# A minibinder on the strands and helices of Babesia prefoldin subunit 6

The surface covered in this study combined a pair of strands, the turn between them and the neighbouring helices of prefoldin subunit 6 from Babesia. The binder was an 84-residue miniprotein.

Target sequence: MEALVVEVNALRQQYRDVAAAHSQLLTQQNECTTELEILEDDAKIYKSTGPILTTQSKSDAMMTITKRMEYIAAELEKKSDAMTSLQKSIEDKCRKLDASSAQQNIARSN

Starting binder: GPPPRTIWLNLTADEREVLASLGLIITYFPAKDGRPARLRLLALPPDDDDDDDDPFRFALRPRAITPELIRKIFDAIEADEAAQ

A model of the two together, with the target as the first chain:
């Protein structure tokens, strides 16, 4: 009984951690989307490498940001799948906990 | 098209460490329609290595990019753009 409760609480903490990471990825996705819109203006692009700034074409900058967005989308999918799996595991263990507790109470009443 | 231009920044040791740990895409918006020139910064992953042991690597909060560092970047870019 108490071991199962500890497992459920550990899974709930894990869910919260994954959900926080998912929320941060959504924020970064929005930042990348905004940056792509801005790159269609008359802006000039530079990339830093240590103490060096290098001019970068808009097409190269868009490619870099698009590649980052593809990575973020893949990570969002992984986090969503993990959250769904954790929620299902928590639900199943809670169901076992409720069944075990009810069975134990019946045995004690007898 | 024309070859990429390079600009060397005159950085303190702390500033050099910050930019060694980060890659930035810096978008410079020239002064236009009575609005002053401005910058926008987007942090990149630190390098090109496929390091997949930490999924929060791309969620890195940039180390504090000080107003002094931003001023150095801005002045360097404005000097480069003026030379074009």
């Amino acid at each position: 009984m108490e071991a199962l409760v500890v497992e459920v609480n550990a899974l709930r903490q894990q869910y919260r951690d994954v959900a926080a990471a998912h929320s941060q990825l959504l924020t970064q996705q929005n930042e990348c989307t905004t940056e792509l819109e801005i790159l269609e203006d008359d802006a000039k692009i530079y990339k830093s490498t240590g103490p060096i700034l290098t001019t970068q074409s808009k097409s190269d900058a868009m490619m870099t940001i698009t590649k980052r967005m593809e990575y973020i989308a893949a990570e969002l999918e992984k986090k969503s799948d993990a959250m769904t799996s954790l929620q299902k595991s928590i639900e199943d263990k809670c169901r076992k906990l409720d069944a075990s507790s009810a069975q134990q109470n019946i045995a004690r009443s007898n | 098209g024309p070859p990429p231009r390079t600009i060397w920044l005159n950085l303190t040791a702390d500033e050099r460490e910050v930019l060694a740990s980060l890659g930035l895409i810096i978008t410079y918006f020239p002064a236009k329609d009575g609005r002053p020139a401005r910058l926008r910064l987007l942090a990149l992953p630190p390098d090109d290595d496929d390091d997949d042991d930490d999924p929060f690597r791309f969620a890195l909060r940039p180390r504090a990019i000080t107003p002094e560092l931003i001023r150095k970047i801005f002045d360097a870019i404005e000097a480069d753009e003026a030379a074009q």

The binder's first strand paired with the backbone at target L53, and its second with target K44, Y46 and S48. Its third strand lay against the target's helices, and its second helix covered target Y46. Every structure and outcome here was computed by prediction, and none was measured in an assay.

Each design was made from the current lead, the best design up to that point, and compared with it. Residues belong to the binder unless marked as the target's.

## 1. I26->V + F29->W

In the I26->V + F29->W variant, the predicted bond with the target was about as strong as in the starting design. On the second strand, V26 kept the backbone hydrogen bond to target Y46 but no longer packed against it. W29 covered target I38 and A43 as phenylalanine had, so the larger ring found no new partner. Neither swap was kept.

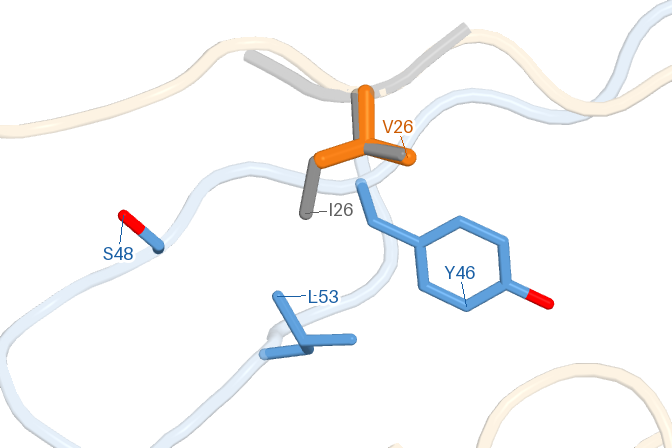
I26->V beside target Y46, S48 and L53, with the old side chain gray, the new one orange and target residues blue. The close-ups each come from a single predicted structure, whose polar contacts are dashed; a bond that most other predictions lack is treated as absent in the text.

## 2. L19->M

The L19->M mutant preserved predicted binding. From the first helix, both side chains rested on target G50 in the turn. Glycine leaves its backbone exposed, and either nonpolar residue apparently covered it adequately. The lead retained leucine.

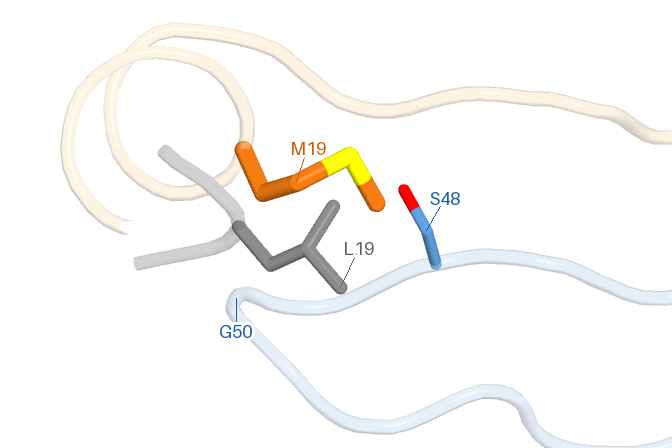
L19->M near target S48 and G50.

## 3. L24->V + F58->V

With L24->V + F58->V, modelled binding held steady. V24 kept both second-strand hydrogen bonds to target S48, which used the binder's backbone. In the long loop, F58 had only grazed target Q28, whereas V58 lay against target D17 and V18. The new contacts brought no net advantage, and the pair was dropped.

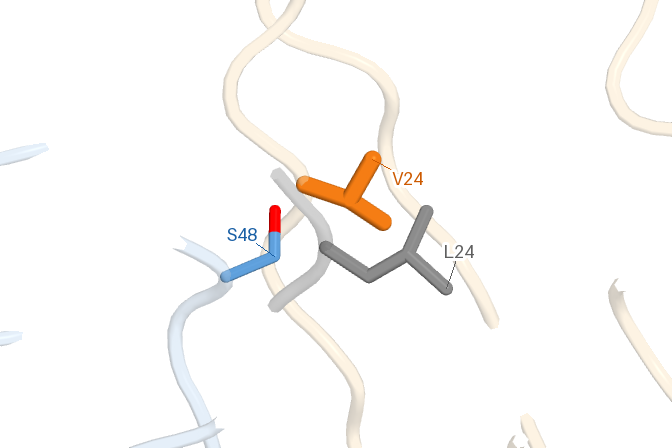
L24->V beside target S48.

## 4. F58->W

F58->W made no real difference to how the binder was expected to bind. Tryptophan settled against target Q28 and R68, where phenylalanine had made only glancing contact. An indole ring can stack well on such side chains, but the added contact did not translate into a gain. F58 stayed.

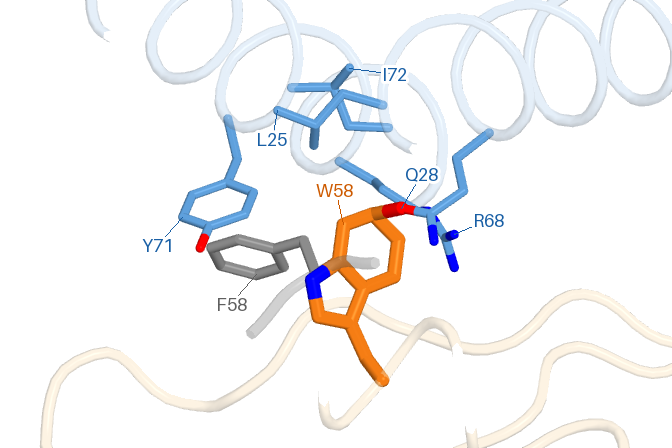
F58->W near target Q28, R68 and Y71, with the old binder laid onto the new pose.

## 5. F29->N + A59->R

When F29->N + A59->R was introduced into the current lead, predicted binding improved. N29 exchanged the ring's packing on target I38 and A43 for a hydrogen bond to target E40, and R38 formed a salt bridge with the same glutamate. In the loop, A59 had brushed target Q24 and Q28, while R59 found no stable partner.

A small polar residue plausibly suited the acidic loop around target E40, although neither swap was tested alone. Both were carried forward.

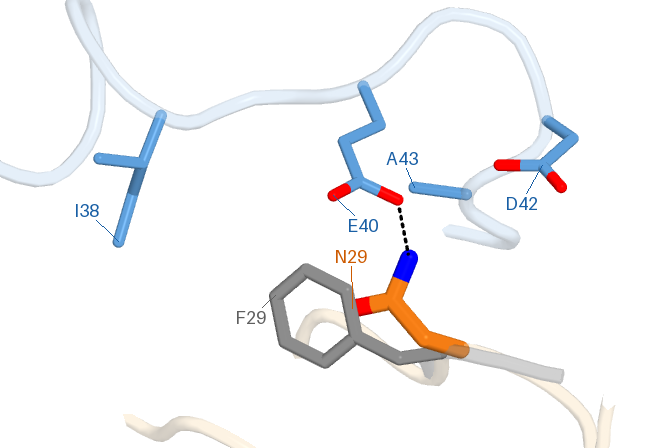
F29->N beside target I38, E40, D42 and A43.

## 6. D47->E

In the D47->E variant, the computed bond with the target was stronger than in the current lead. The loop aspartate had made no lasting contact. Glutamate formed a salt bridge with target R68 and lay against target Y71, and the backbone of P45 also bonded to that arginine, though the R38 salt bridge was lost.

With the charge unchanged, the likely explanation was reach: one more methylene brought the side chain to the target helix. This design became the lead.

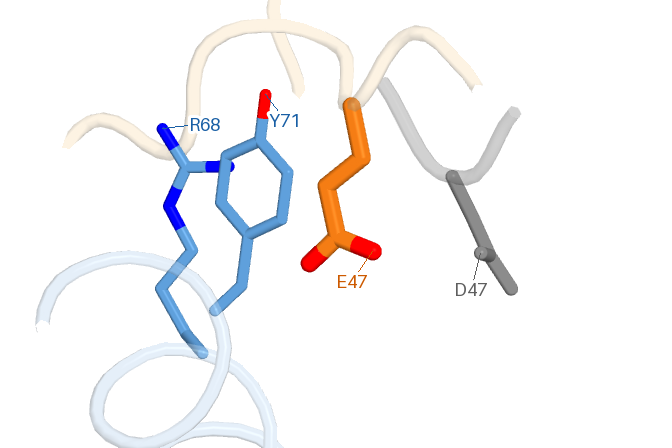
D47->E beside target R68 and Y71, with the old binder laid onto the new pose.

## 7. N29->E + R40->Q

The N29->E + R40->Q mutant showed diminished binding in the prediction. E29 lost the hydrogen bond to target E40 and placed a negative charge near an acidic loop. On the third strand, Q40 gave up arginine's salt bridge to target E35 and most of its contact with target I38. Both swaps made the binder more negative opposite an acidic surface, a plausible cause of the decline. Neither was kept.

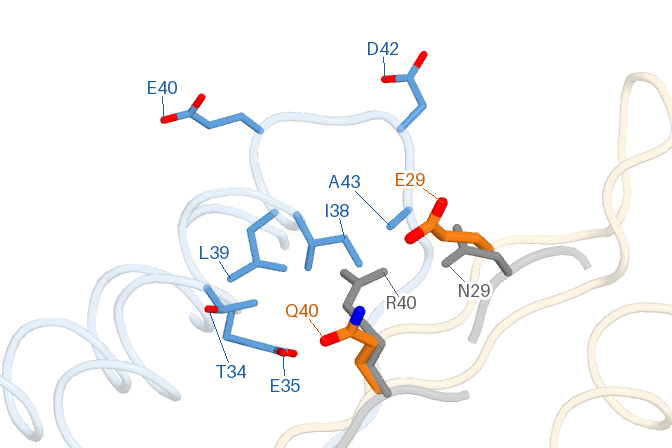
N29->E + R40->Q near target E35, I38, E40 and A43.

## 8. E47->A + I77->L

With E47->A + I77->L, predicted binding deteriorated. Alanine made neither of glutamate's contacts with target R68 and Y71. In the second helix, L77 still packed on target Y46 and L53, but nearby E81 lost its hydrogen bond to that tyrosine and gained a salt bridge to target K44. Shortening residue 47 was the more obvious suspect, though leucine could have contributed. The lead stood.

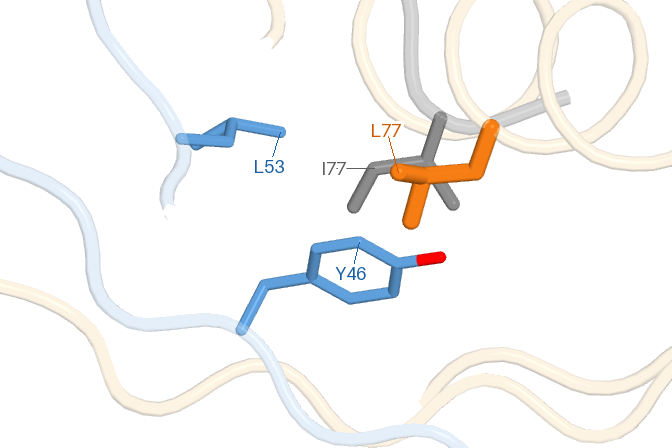
I77->L beside target Y46 and L53.

## 9. Y28->V + E47->I

Y28->V + E47->I left the binder expected to bind about as well as before. V28 retained its backbone bond to target K44 but lost the ring's packing. I47 could form no salt bridge, yet it lay against both target R68 and Y71. This suggested that reaching those residues mattered more than carrying a charge. Neither swap was adopted.

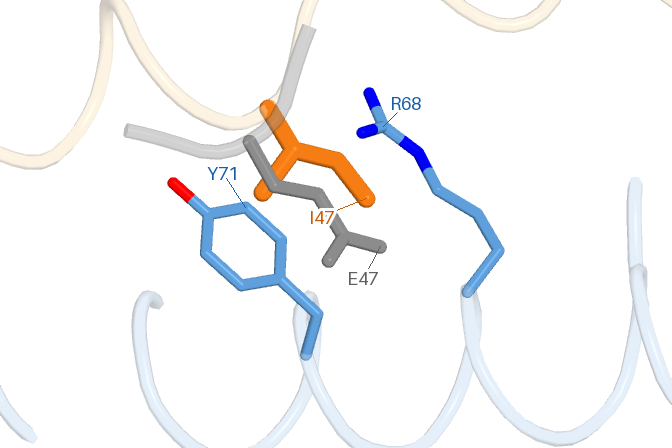
E47->I beside target R68 and Y71.

## 10. I7->V

When I7->V was introduced, modelled binding was essentially unchanged. Valine, which like isoleucine favors strands, maintained the first strand's backbone bond to target L53. It lost contact with target Y46, while D80 gained packing on that ring. The lead kept isoleucine.

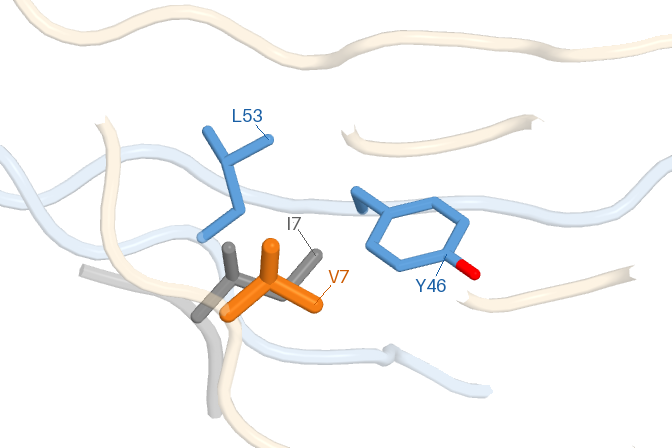
I7->V near target Y46 and L53.

## 11. W8->R

In the W8->R variant, the predicted bond was about as strong as in the current lead. Tryptophan had spanned target P51 and I52 from the first strand, while arginine touched only the isoleucine. Its long aliphatic stem may have been a sufficient substitute for the ring. W8 remained.

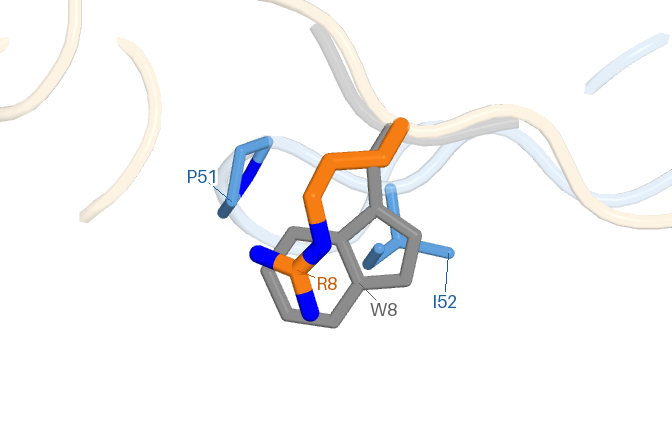
W8->R beside target P51 and I52.

## 12. L24->K + R40->P

For the L24->K + R40->P mutant, predicted binding was greatly diminished. K24 kept only one of two hydrogen bonds to target S48 and no longer packed there. P40 touched target E35 but lost the salt bridge and the contact with target I38. The contacts of L19 with target G50, I26 with target Y46 and N29 with target E40 also loosened.

Proline lacks a backbone amide hydrogen and may have distorted the third strand, but the lysine's share could not be separated. Both swaps were discarded.

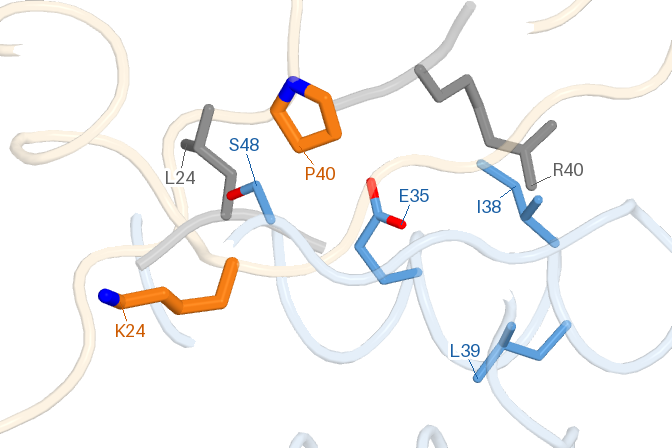
L24->K + R40->P near target E35, I38, L39 and S48.

## 13. D53->N

With D53->N, computed binding held steady. Neither residue made a persistent target contact from this acidic stretch of the loop, which probably explains why removing one charge mattered little. The lead was unchanged.

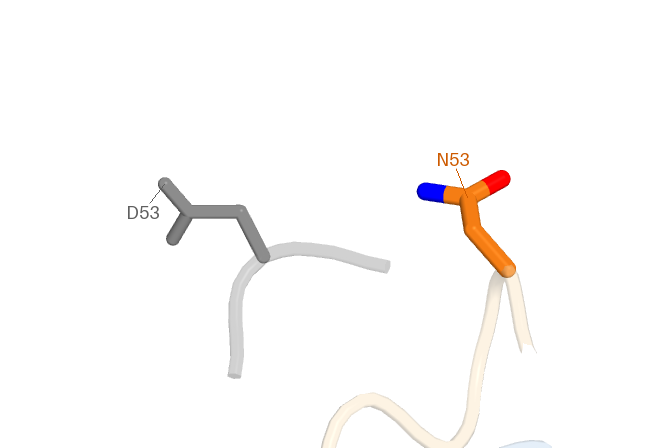
D53->N, with the old binder laid onto the new pose and no target residue close enough to draw.

## 14. I7->V + I77->V

I7->V + I77->V was predicted to make the binder bind better. V7 kept its backbone bond to target L53 but left target Y46, while V77 stayed on that tyrosine and withdrew from target L53. D80 gained packing on target Y46, and L60 on target A20.

Because I7->V alone had been neutral in the same lead, the gain pointed to I77->V, by itself or in combination. Smaller side chains may have let the binder settle more comfortably, though the contacts did not establish this. Both swaps entered the lead.

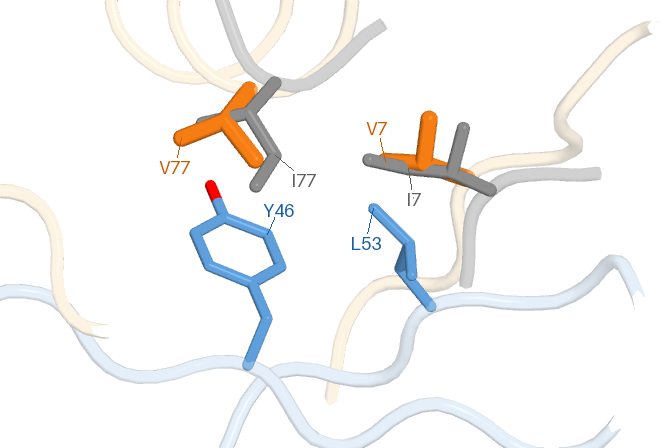
I7->V + I77->V beside target Y46 and L53.

## 15. Y28->Q + R40->H

When Y28->Q + R40->H was introduced, expected binding stayed much the same. Q28 kept only the backbone bond to target K44. H40 lost the salt bridge to target E35 but still packed on target I38, and N29 gained hydrogen bonds to the backbone of target I38 and E40.

The salt bridge thus seemed dispensable here. Unlike glutamine and proline, histidine had preserved the packing on target I38, which may have counted for more. The pair was not retained.

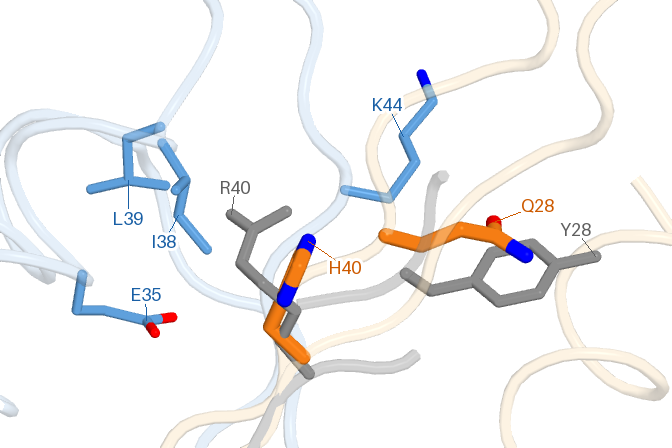
Y28->Q + R40->H near target E35, I38, L39 and K44.

## 16. E81->L

In the E81->L variant, the modelled bond was about as strong as in the current lead. From the second helix, leucine still lay against target K44 but could not hydrogen-bond to target Y46, and R5 also lost its bond to that residue. These polar contacts apparently added little net benefit. E81 stayed.

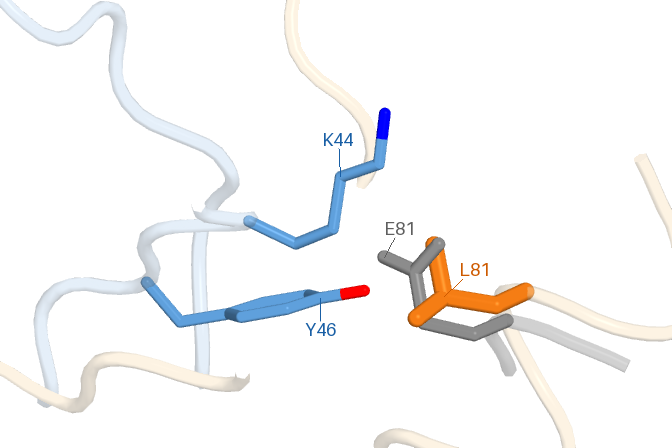
E81->L beside target K44 and Y46.

## 17. Y28->Q + F56->E

The Y28->Q + F56->E mutant preserved predicted binding. Q28 again held the backbone of target K44 without packing on it. In the loop, E56 abandoned phenylalanine's nonpolar contact with target L86, while T27 gained packing on target E35 and I45. Neither aromatic ring appeared essential, and the lead stood.

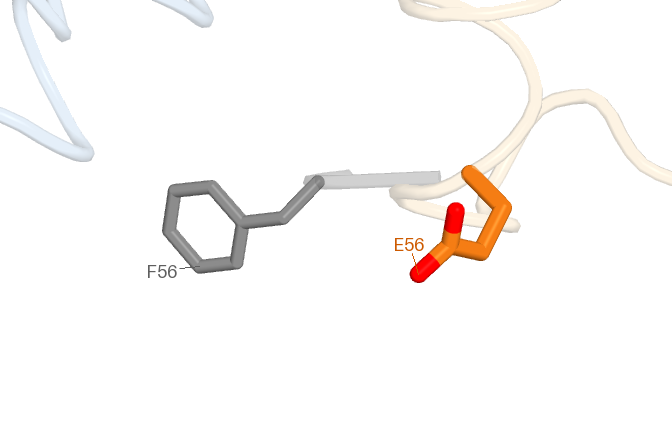
F56->E, with the old binder laid onto the new pose and no target residue close enough to draw.

## 18. R16->F + N29->F

With R16->F + N29->F, predicted binding deteriorated. F16, in the first helix, packed on target P51, which arginine had only skimmed. F29 packed on target E40 and A43, where asparagine's contact had become faint in this lead. Meanwhile T27 lost target L39 and P45 lost target Q28. The rings may have displaced other contacts, and both swaps removed polar groups, but neither could be blamed alone. They were not kept.

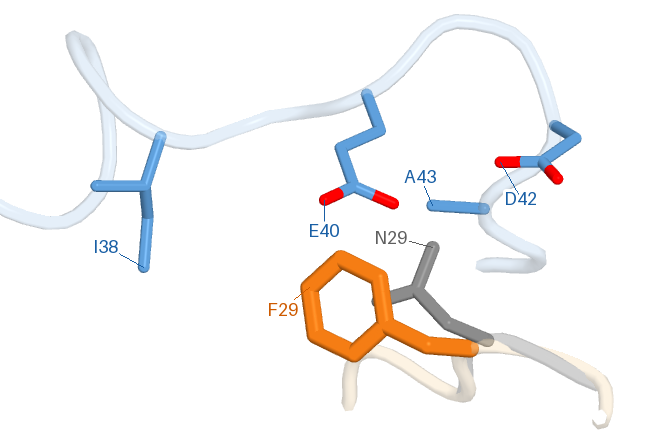
N29->F beside target I38, E40, D42 and A43.

## What the target asks of a binder

The best design was design 14, carrying I7->V + F29->N + D47->E + A59->R + I77->V. It was predicted to bind far better than the starting binder, with a confidently modelled interface.

Final binder: GPPPRTVWLNLTADEREVLASLGLIITYNPAKDGRPARLRLLALPPEDDDDDDDPFRFRLRPRAITPELIRKIFDAVEADEAAQ

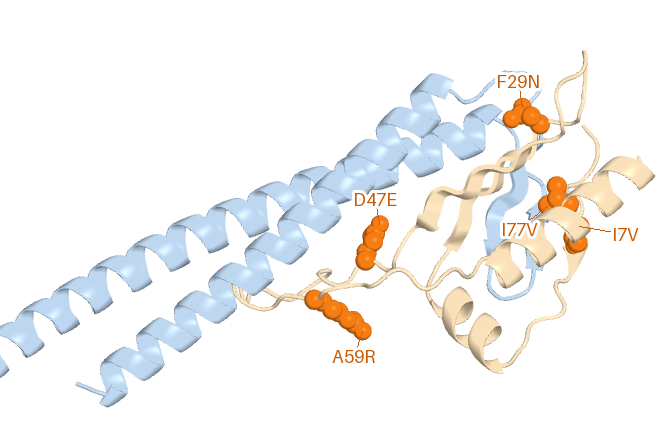
The final complex, with the target pale blue, the binder pale orange and the side chains that differ from the start as orange spheres.

The predicted interface rested on backbone pairing along both target strands: binder positions 5, 7 and 9 met target T55, L53 and P51, and positions 24, 26 and 28 met target S48, Y46 and K44. Strand-compatible side chains were tolerated at 7, 24, 26 and 28. I25 and L42 supplied nonpolar packing around target I65, although neither was varied.

The predictions favored a side chain at 47 large enough to reach target R68 and Y71, either glutamate or isoleucine, and compact valines together at 7 and 77 near target Y46 and L53. Facing the acidic patch, they favored asparagine at 29 and a residue at 40 that covered target I38, such as arginine or histidine.

They disfavored added negative charge opposite target E35 and E40, alanine at 47, phenylalanines at 16 and 29, and above all proline at 40 with lysine at 24. Each of these warnings came from a paired swap. Changes at 8, 19, 53, 58 and 81 made little predicted difference, even when they added contacts.